# A nanobody against sulfite reductase from Thioclava

Target sequence: MARAIPAQVVSANHLIEGDAIWFTGTGWCRSIAKAQVAETPEDAQVLLAQAQSGAEAARAVSLYLAEVAITPNGPRPTHFREIYRVRSHKTHPQLHEVS

Starting nanobody, numbered sequentially like the target: QVQLVESGGGLVQAGGSLRLSCAVSGRTEDVSFTGWFRQAPGKEREFVAGIVMRSGRTYVADSAKGRFTISRDNAKNSVYLQMDSLKPEDTALYYCAAIVLSPAPGGYRRLVTMYWGQGTQVTVSS

Predicted complex (target, then binder):
Amino acid sequence: MARAIPAQVVSANHLIEGDAIWFTGTGWCRSIAKAQVAETPEDAQVLLAQAQSGAEAARAVSLYLAEVAITPNGPRPTHFREIYRVRSHKTHPQLHEVS
Amino acid sequence: QVQLVESGGGLVQAGGSLRLSCAVSGRTEDVSFTGWFRQAPGKEREFVAGIVMRSGRTYVADSAKGRFTISRDNAKNSVYLQMDSLKPEDTALYYCAAIVLSPAPGGYRRLVTMYWGQGTQVTVSS
Repeated sequence: MARAIPAQVVSANHLIEGDAIWFTGTGWCRSIAKAQVAETPEDAQVLLAQAQSGAEAARAVSLYLAEVAITPNGPRPTHFREIYRVRSHKTHPQLHEVS
Repeated sequence: QVQLVESGGGLVQAGGSLRLSCAVSGRTEDVSFTGWFRQAPGKEREFVAGIVMRSGRTYVADSAKGRFTISRDNAKNSVYLQMDSLKPEDTALYYCAAIVLSPAPGGYRRLVTMYWGQGTQVTVSS
């Protein structure tokens, strides 16, 4: 029996704003749908290492791996606490994508 | 909990080779990924290469593919970066880093802790 391999994304909190952010593969953003997906546990490790690179790495705190489902509209949270985090995430119109 | 010590840096001419070593100590059984990063003066830290400790699968950044090879010696808890065909743009302080994943309360997250060494300088002259 083959076990399902959960897809994962890297999430964190913005150091200054305190809100949820997701790693896109090159930077950070506030939309989980734009998050870079790791399809294997091994790819997730590399994605975490990549998230430690670049100018904005110092502004992402409390990094963790979160399981997602892949949908036509991008990755979506599967755990109820992550669903709540996404829905309660406050987006300010003047906030810019972190790269 | 985890300590990392880099060695093997130095001055080398372009086209030359160096082998960096990273000795990992402490709670080494908790380390899921060991990798190399580098930072040149005035530039941002970038990922160079890494190895997944459970499987041994390796990854090398595009800037280093074909020139750098990462390997490990589990008996010595050490990870190595073989750097060949070195270029002046490889000049940087090279850091070894370890990723430890731990469960968060509720069990649905894997929290990420990074441990860093102090770095070893690599200088490639033209």

All structures and binding effects here were predicted by a model, and experiments might show otherwise.

## Round 1: Tyr108Glu

Tyr108, in the binder's CDR3, lay against the target's His79, Arg81 and Glu82. Replacing it with glutamate left predicted binding about the same, and the starting design remained the baseline. Glu108 reached only His79, which suggested that the ring's other contacts contributed little.

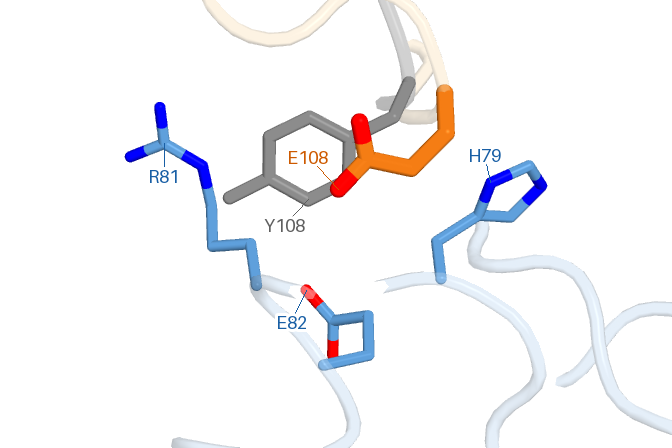
Tyr108Glu near the target's His79, Arg81 and Glu82, with the old side chain gray, the new one orange and target residues blue. Throughout, dashed lines are the polar contacts of just the one model drawn; the text goes by what most predictions agree on, which may be fewer bonds.

## Round 2: Val112Ala

Val112 of CDR3 touched the target's Leu48, Leu63 and Tyr64, and its backbone hydrogen-bonded to that of Leu63. Alanine was predicted to improve binding and became part of the baseline. It kept both leucine contacts and the backbone bond but no longer touched Tyr64, which also lost its hydrogen bond to the binder's Arg109. The smaller residue may have let the backbones pair more comfortably, though the contacts alone did not explain the gain.

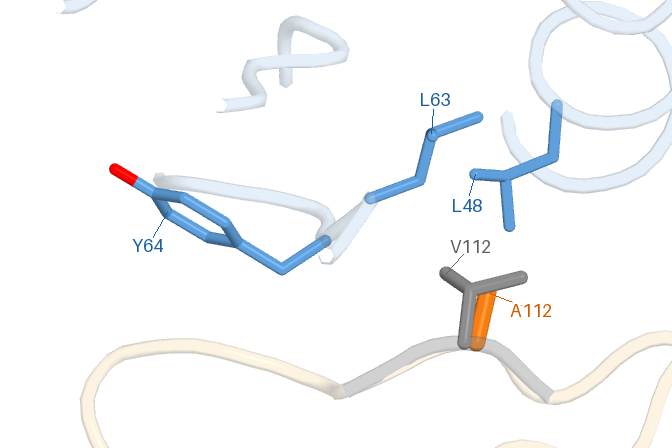
Val112Ala beside the target's Leu48, Leu63 and Tyr64.

## Round 3: Val52Asn and Ala112Trp

Val52 of CDR2 rested on the target's helical Glu42, while Ala112 sat against the target's Leu48 and Leu63. With asparagine and tryptophan in their places, the design was a far poorer predicted binder and was dropped. The model could not place it reliably on the target, so there were no contacts to interpret. Either the polar amide or the bulky indole could have been responsible.

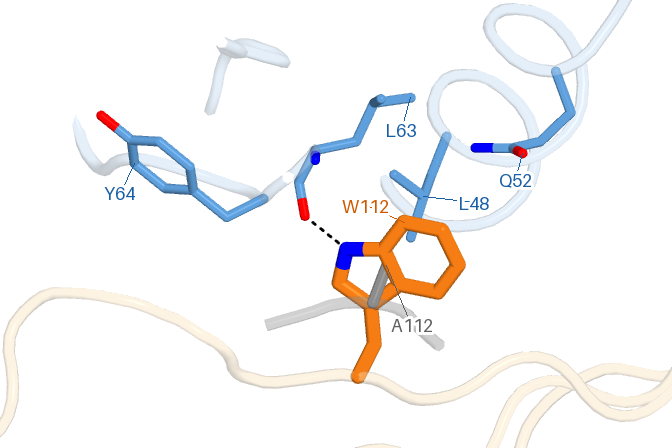
Ala112Trp with the target's Leu48, Gln52, Leu63 and Tyr64.

## Round 4: Val52Arg and Ile99Met

Val52 was replaced again, together with Ile99 of CDR3, which covered the target's Leu48 and Ala49. The pair was predicted to impair binding severely and was discarded.

Met99 retained those contacts, and Arg52 formed a salt bridge with the target's Glu42. However, the binder's Ser32 lost its hydrogen bond to the target's Gln45, and the binder's Arg57 and Tyr59 lost their polar links to the target's Asp43. The longer side chains may have disturbed the fit along this helix, although neither could be blamed alone.

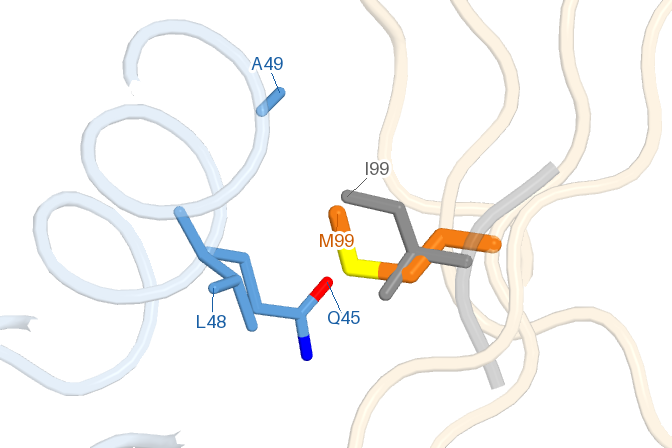
Ile99Met with the target's Gln45, Leu48 and Ala49.

## Round 5: Ser55Pro

Ser55 of CDR2 only grazed the target's Glu42. Proline made no appreciable difference to predicted binding, so the baseline stood. Its ring settled on Glu42, and the binder's Val52 regained a contact with the target's Gln45, but this extra packing was apparently too peripheral to matter.

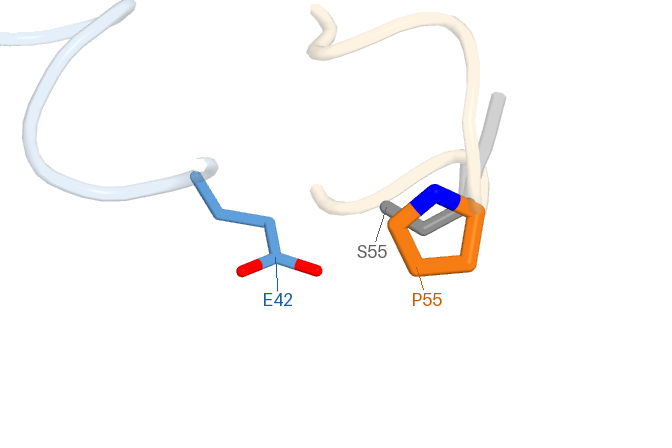
Ser55Pro next to the target's Glu42.

## Round 6: Tyr108Leu and Arg109Ile

In CDR3, Tyr108 touched the target's His79, Arg81 and Glu82 and hydrogen-bonded to the last, while Arg109 lay on the target's Tyr64. The double replacement gave a poorer predicted binder and was not kept. Leu108 touched only His79, and Ile109 stayed on Tyr64. Since glutamate at 108 had shed similar contacts harmlessly, losing the long, polar arginine was a plausible cause, though it was not tested separately.

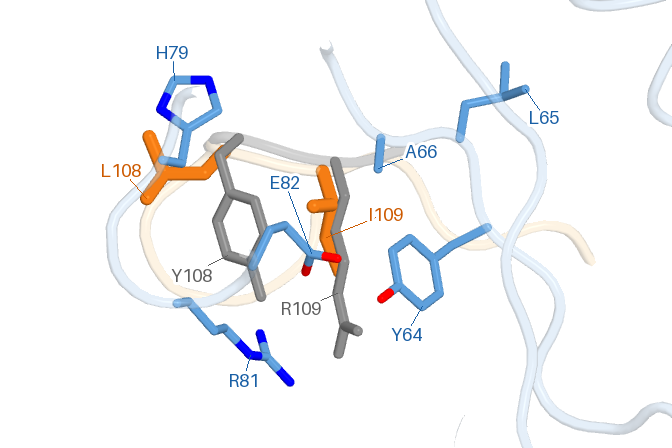
Tyr108Leu and Arg109Ile among the target's Tyr64, Leu65, Ala66, His79, Arg81 and Glu82.

## Round 7: Tyr59Phe

Tyr59 of CDR2 hydrogen-bonded to the target's Asp43 and leaned on the target's Val46. Predicted binding was essentially unchanged with phenylalanine, and tyrosine stayed. Phe59 gave up the hydrogen bond but touched both Glu42 and Val46 of the target, suggesting that the ring could do the job without its hydroxyl.

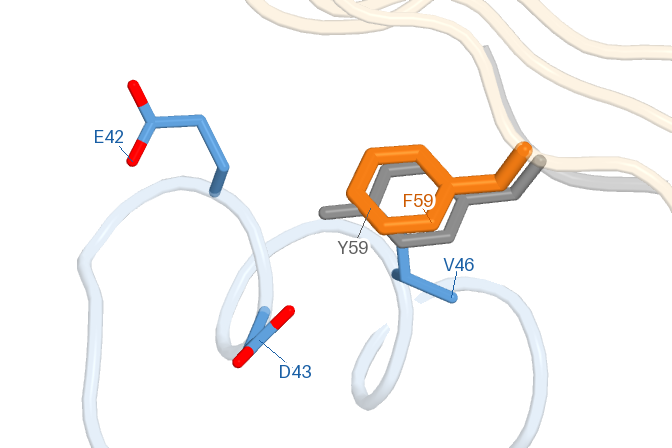
Tyr59Phe with the target's Glu42, Asp43 and Val46.

## Round 8: Tyr59Trp and Ala112Phe

Larger aromatics replaced Tyr59, beside the target's Asp43 and Val46, and Ala112, beside the target's Leu48 and Leu63. The result was neither a better nor a poorer predicted binder and was set aside.

Trp59 traded the Asp43 bond for contact with the target's Gln50, and Phe112 touched both leucines but lost the backbone bond. The binder's Phe47, Arg109 and Arg110 gained interactions, while its Ile99 and Leu101 lost their packing. Bulk at 112 could thus be accommodated, perhaps through a rearrangement whose gains and losses cancelled.

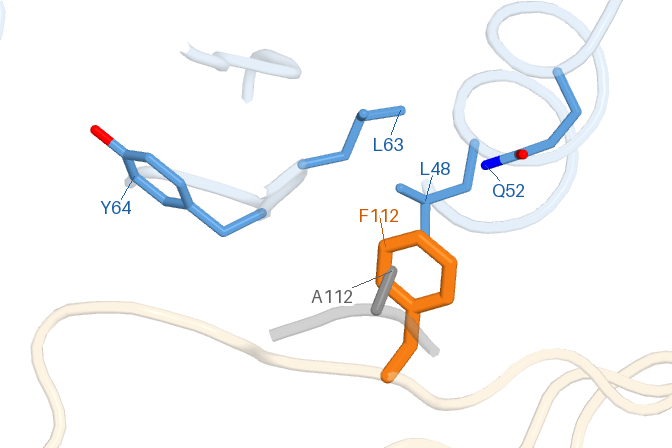
Ala112Phe with the target's Leu48, Gln52, Leu63 and Tyr64.

## Round 9: Tyr108Asp

Aspartate replaced the binder's Tyr108, which spanned the target's His79, Arg81 and Glu82. Predicted binding held steady, as did the baseline. Asp108 touched only His79 and brought its negative charge close to Glu82, while the binder's Arg110 gained packing on the target's Leu65. Tolerance of even this charge pairing implied an undemanding position.

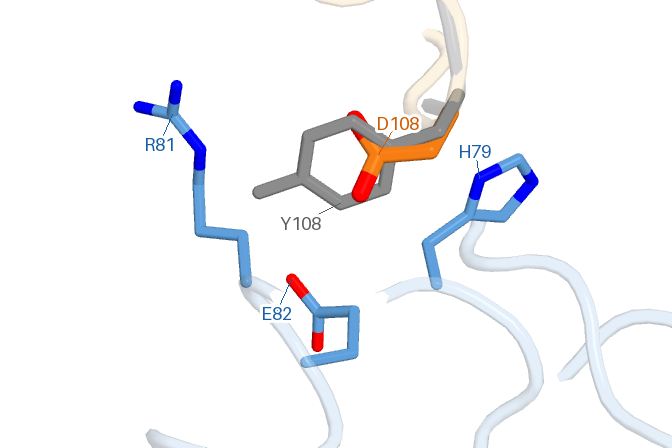
Tyr108Asp near the target's His79, Arg81 and Glu82.

## Round 10: Phe33Tyr

Phe33 of CDR1 lay across the target helix at Gln45, Val46 and Ala49. Tyrosine was predicted to impair binding greatly, and phenylalanine was retained. The new ring touched the same residues, so the contacts offered no explanation. A snug, largely nonpolar site may have lacked room or a partner for the hydroxyl, a group that is costly to bury unpaired.

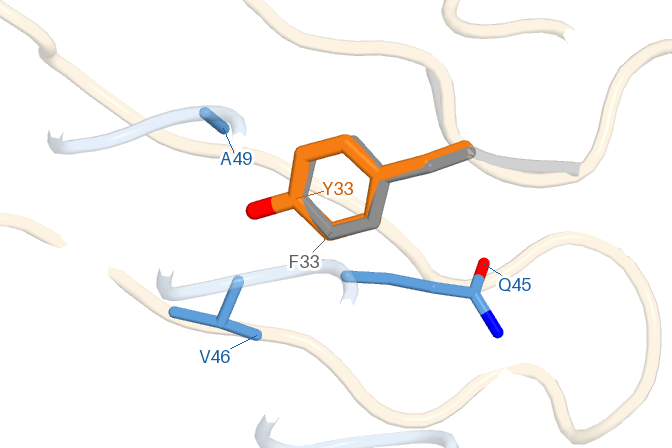
Phe33Tyr against the target's Gln45, Val46 and Ala49.

## Round 11: Ser32Arg and Gly106Ala

Ser32 of CDR1 hydrogen-bonded to the target's Gln45, and Gly106 of CDR3 brushed the target's Arg81. Replacing both had little effect on predicted binding, and neither change was adopted. Arg32 scarcely reached Gln45, and Ala106 skimmed the target's Glu67. Hydrogen bonds from the binder's Gly107 backbone to Glu67, and from its Arg109 to the target's Tyr64, may have offset the one lost.

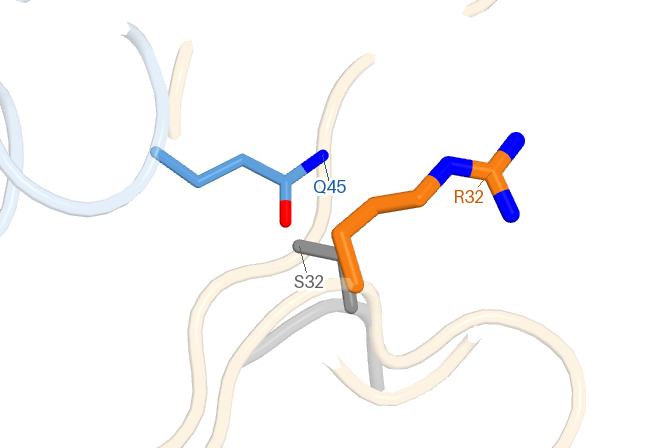
Ser32Arg beside the target's Gln45.

## Round 12: Arg57Lys

Arg57 of CDR2 touched the target's Glu42 and formed a salt bridge with the neighboring Asp43. The lysine variant was a comparable predicted binder, leaving the baseline in place. Lys57 kept the Glu42 contact without the bridge, which was probably worth little, as is common for ion pairs exposed to water.

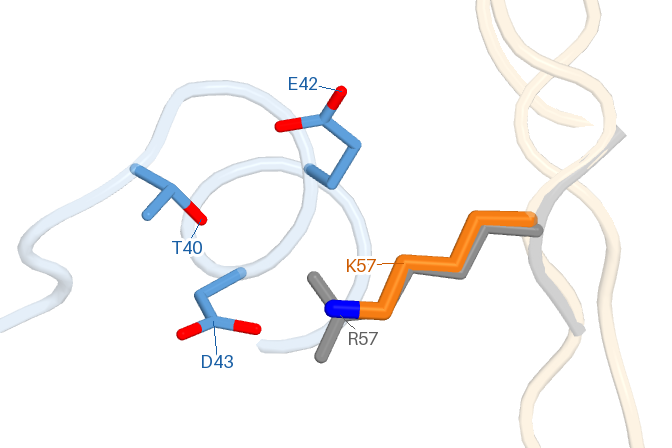
Arg57Lys near the target's Thr40, Glu42 and Asp43.

## Round 13: Tyr108Gly and Arg110Gln

In CDR3, Tyr108 contacted the target's His79, Arg81 and Glu82, and Arg110 paired its backbone with the target's Leu65. Together, glycine and glutamine were predicted to improve binding, and both entered the baseline.

Gly108 made a backbone-to-backbone hydrogen bond with the target's Glu67. Gln110 kept the Leu65 pairing and added a hydrogen bond to the target's Gln8, although the binder's Arg109 now sat near the like-charged Arg81. Glycine's flexibility may have helped the loop follow the target strand, but the credit could not be divided between the replacements.

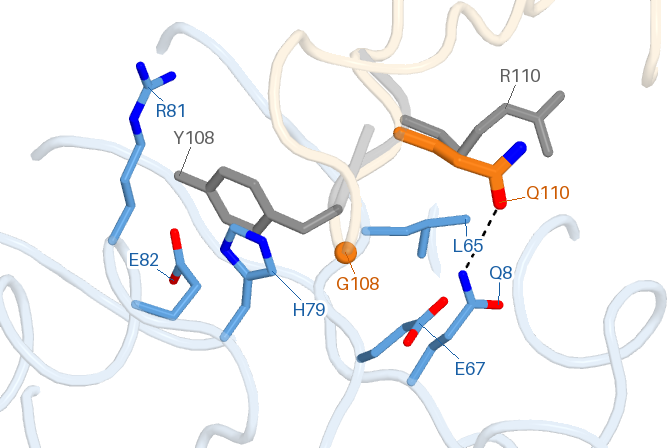
Tyr108Gly and Arg110Gln with the target's Gln8, Leu65, Glu67, His79, Arg81 and Glu82.

## Round 14: Gly107Thr and Met114Phe

Gly107 hydrogen-bonded through its backbone to the target's His79, and Met114, later in CDR3, touched the target's Gln52. This combination yielded a better predicted binder, which became the baseline.

Phe114 reached the target's Leu48 and Leu63 as well as Gln52, whereas Thr107 made only glancing contact with His79 and Arg81. The binder's Arg45 and Arg109 gained hydrogen bonds to the target's Gln52 and Tyr64, respectively. Against this, Arg109 approached the target's positive Arg85, and Gly108 lost its backbone bond. Covering the leucines with an aromatic ring seemed the likeliest benefit, though it was not isolated.

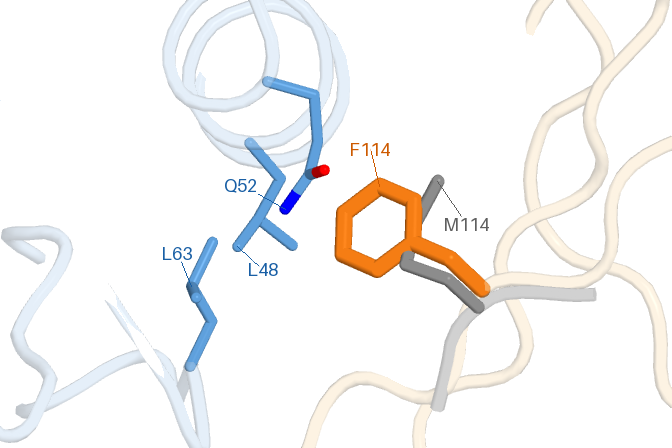
Met114Phe with the target's Leu48, Gln52 and Leu63.

## Round 15: Ser55Thr

The binder's Ser55, at the fringe of the target's Glu42, was replaced by threonine. Predicted binding hardly moved, and serine remained. Like proline, threonine made fuller contact with Glu42, probably too far out on the rim to help.

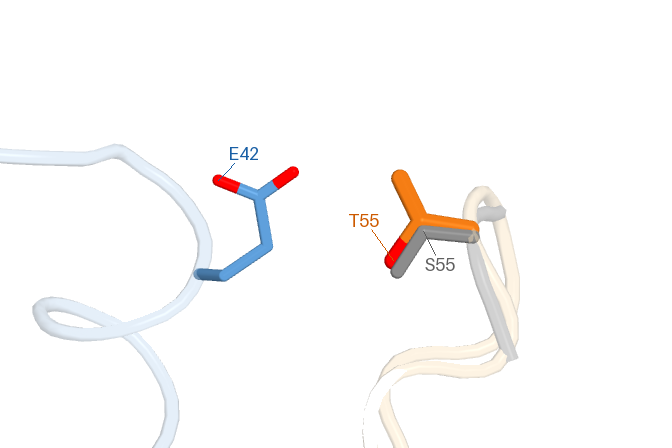
Ser55Thr next to the target's Glu42.

## Round 16: Phe33Trp and Gly108Ile

The binder's Phe33 covered the target's Gln45, Val46 and Ala49, while Gly108 lightly touched the target's Leu65, Glu67 and His79. These replacements were predicted to impair binding and were not carried forward.

Trp33 lost the Val46 contact, Ile108 pressed on Glu67 and His79, and the binder's Arg109 no longer rested on the target's Arg81. A poor fit of the larger ring would agree with round 10, but branched isoleucine could also have constrained CDR3.

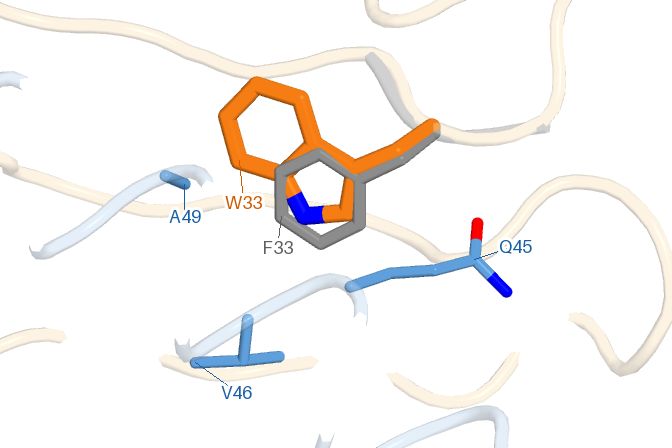
Phe33Trp against the target's Gln45, Val46 and Ala49.

## Round 17: Leu111Glu

Leu111 of CDR3 made only faint contact with the target's Leu63 and Tyr64. Glutamate gave a similar predicted binder and was not adopted. Its contacts were equally faint, suggesting that this side chain pointed mostly away from the target.

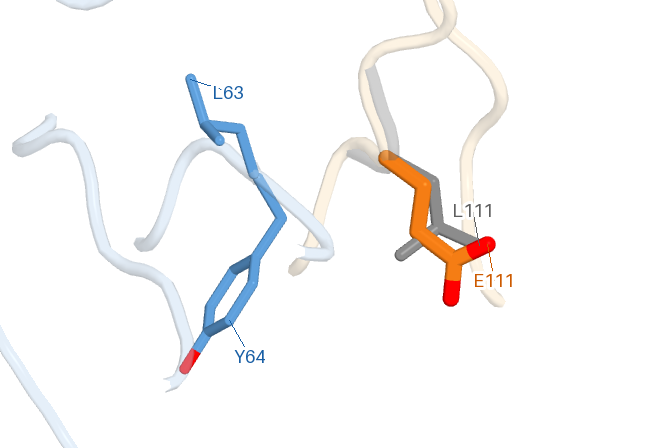
Leu111Glu near the target's Leu63 and Tyr64.

## Round 18: Ser55Thr and Arg57Lys

In CDR2, Ser55 grazed the target's Glu42, and Arg57 rested on it, by now without a bridge to Asp43. Combining threonine and lysine left predicted binding level and the baseline intact. Both touched Glu42, Lys57 formed a salt bridge with Asp43, and the binder's Tyr59 hydrogen-bonded to the backbones of both target residues. These bonds may simply have replaced bonds to water.

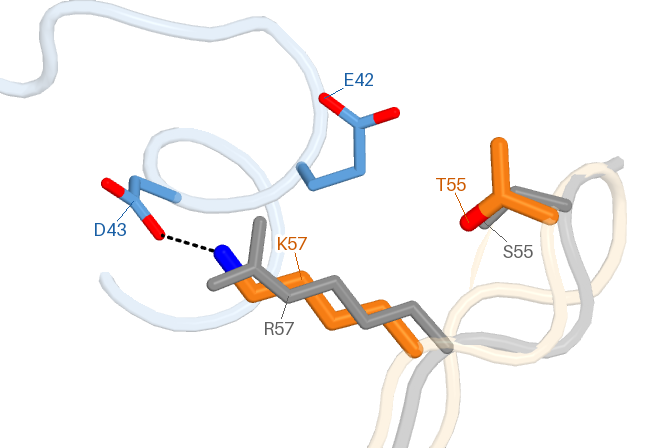
Ser55Thr and Arg57Lys with the target's Glu42 and Asp43.

## Round 19: Glu29Ser and Arg57Lys

Glu29 of CDR1 had no lasting contact with the target, while Arg57 lay on the target's Glu42. No clear change in binding was predicted for the pair, so the baseline was kept. Ser29 likewise made no stable contact. Lys57 again bridged to the target's Asp43, whose backbone also bonded to the binder's Tyr59, reinforcing the inference that extra polar links here added little.

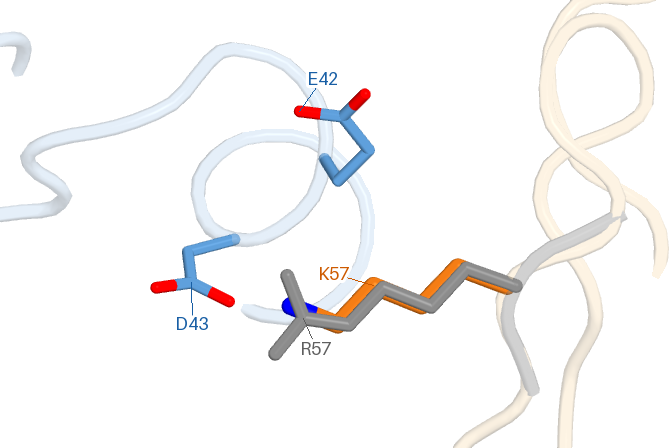
Arg57Lys with the target's Glu42 and Asp43.

## The best design

The round 14 design was the best overall, carrying Gly107Thr, Tyr108Gly, Arg110Gln, Val112Ala and Met114Phe, all in CDR3. It was a far better predicted binder than the starting nanobody, with a confidently modelled interface.

Final sequence: QVQLVESGGGLVQAGGSLRLSCAVSGRTEDVSFTGWFRQAPGKEREFVAGIVMRSGRTYVADSAKGRFTISRDNAKNSVYLQMDSLKPEDTALYYCAAIVLSPAPGTGRQLATFYWGQGTQVTVSS

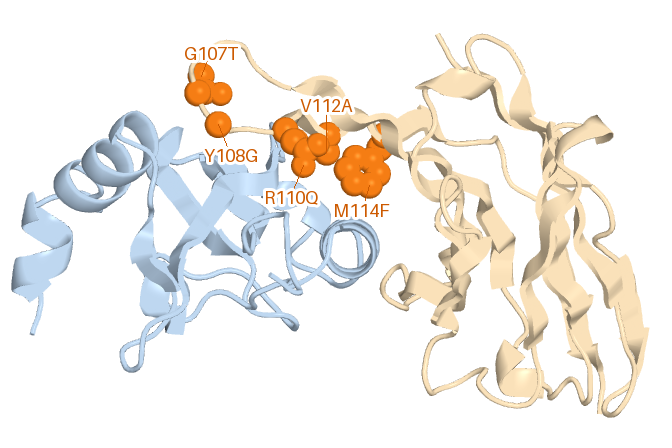
The final complex, with the target pale blue, the binder pale orange and side chains that differ from the start shown as orange spheres.

## What the target wants from a binder

The predictions favored close, largely nonpolar coverage of the target helix from Glu42 to Gln52. The binder supplied it through Phe33, Val52, an aromatic at 59 and Ile99, supported by framework residues Phe37, Phe47 and Trp116, while Arg45 hydrogen-bonded at the helix end. Phenylalanine was the preferred residue at 33, where even an added hydroxyl was costly.

Along the target's Leu63 to Leu65, the favored CDR3 paired its backbone through Gln110 and Ala112, and covered Leu48 and Leu63 with Ala112 and Phe114. Arg109 lay on the target's Tyr64 and bridged to Glu82. Only alanine at 112 was shown to help by itself; the other retained replacements, including flexible Gly108, arrived in pairs.

The predictions argued against tyrosine at binder position 33 and, less certainly because they came with other changes, against tryptophan at 33 or 112, polar residues at 52, methionine at 99, branched nonpolar residues at 108 and loss of Arg109. Extra contacts or charges at binder positions 55, 57 and 111 brought no predicted benefit.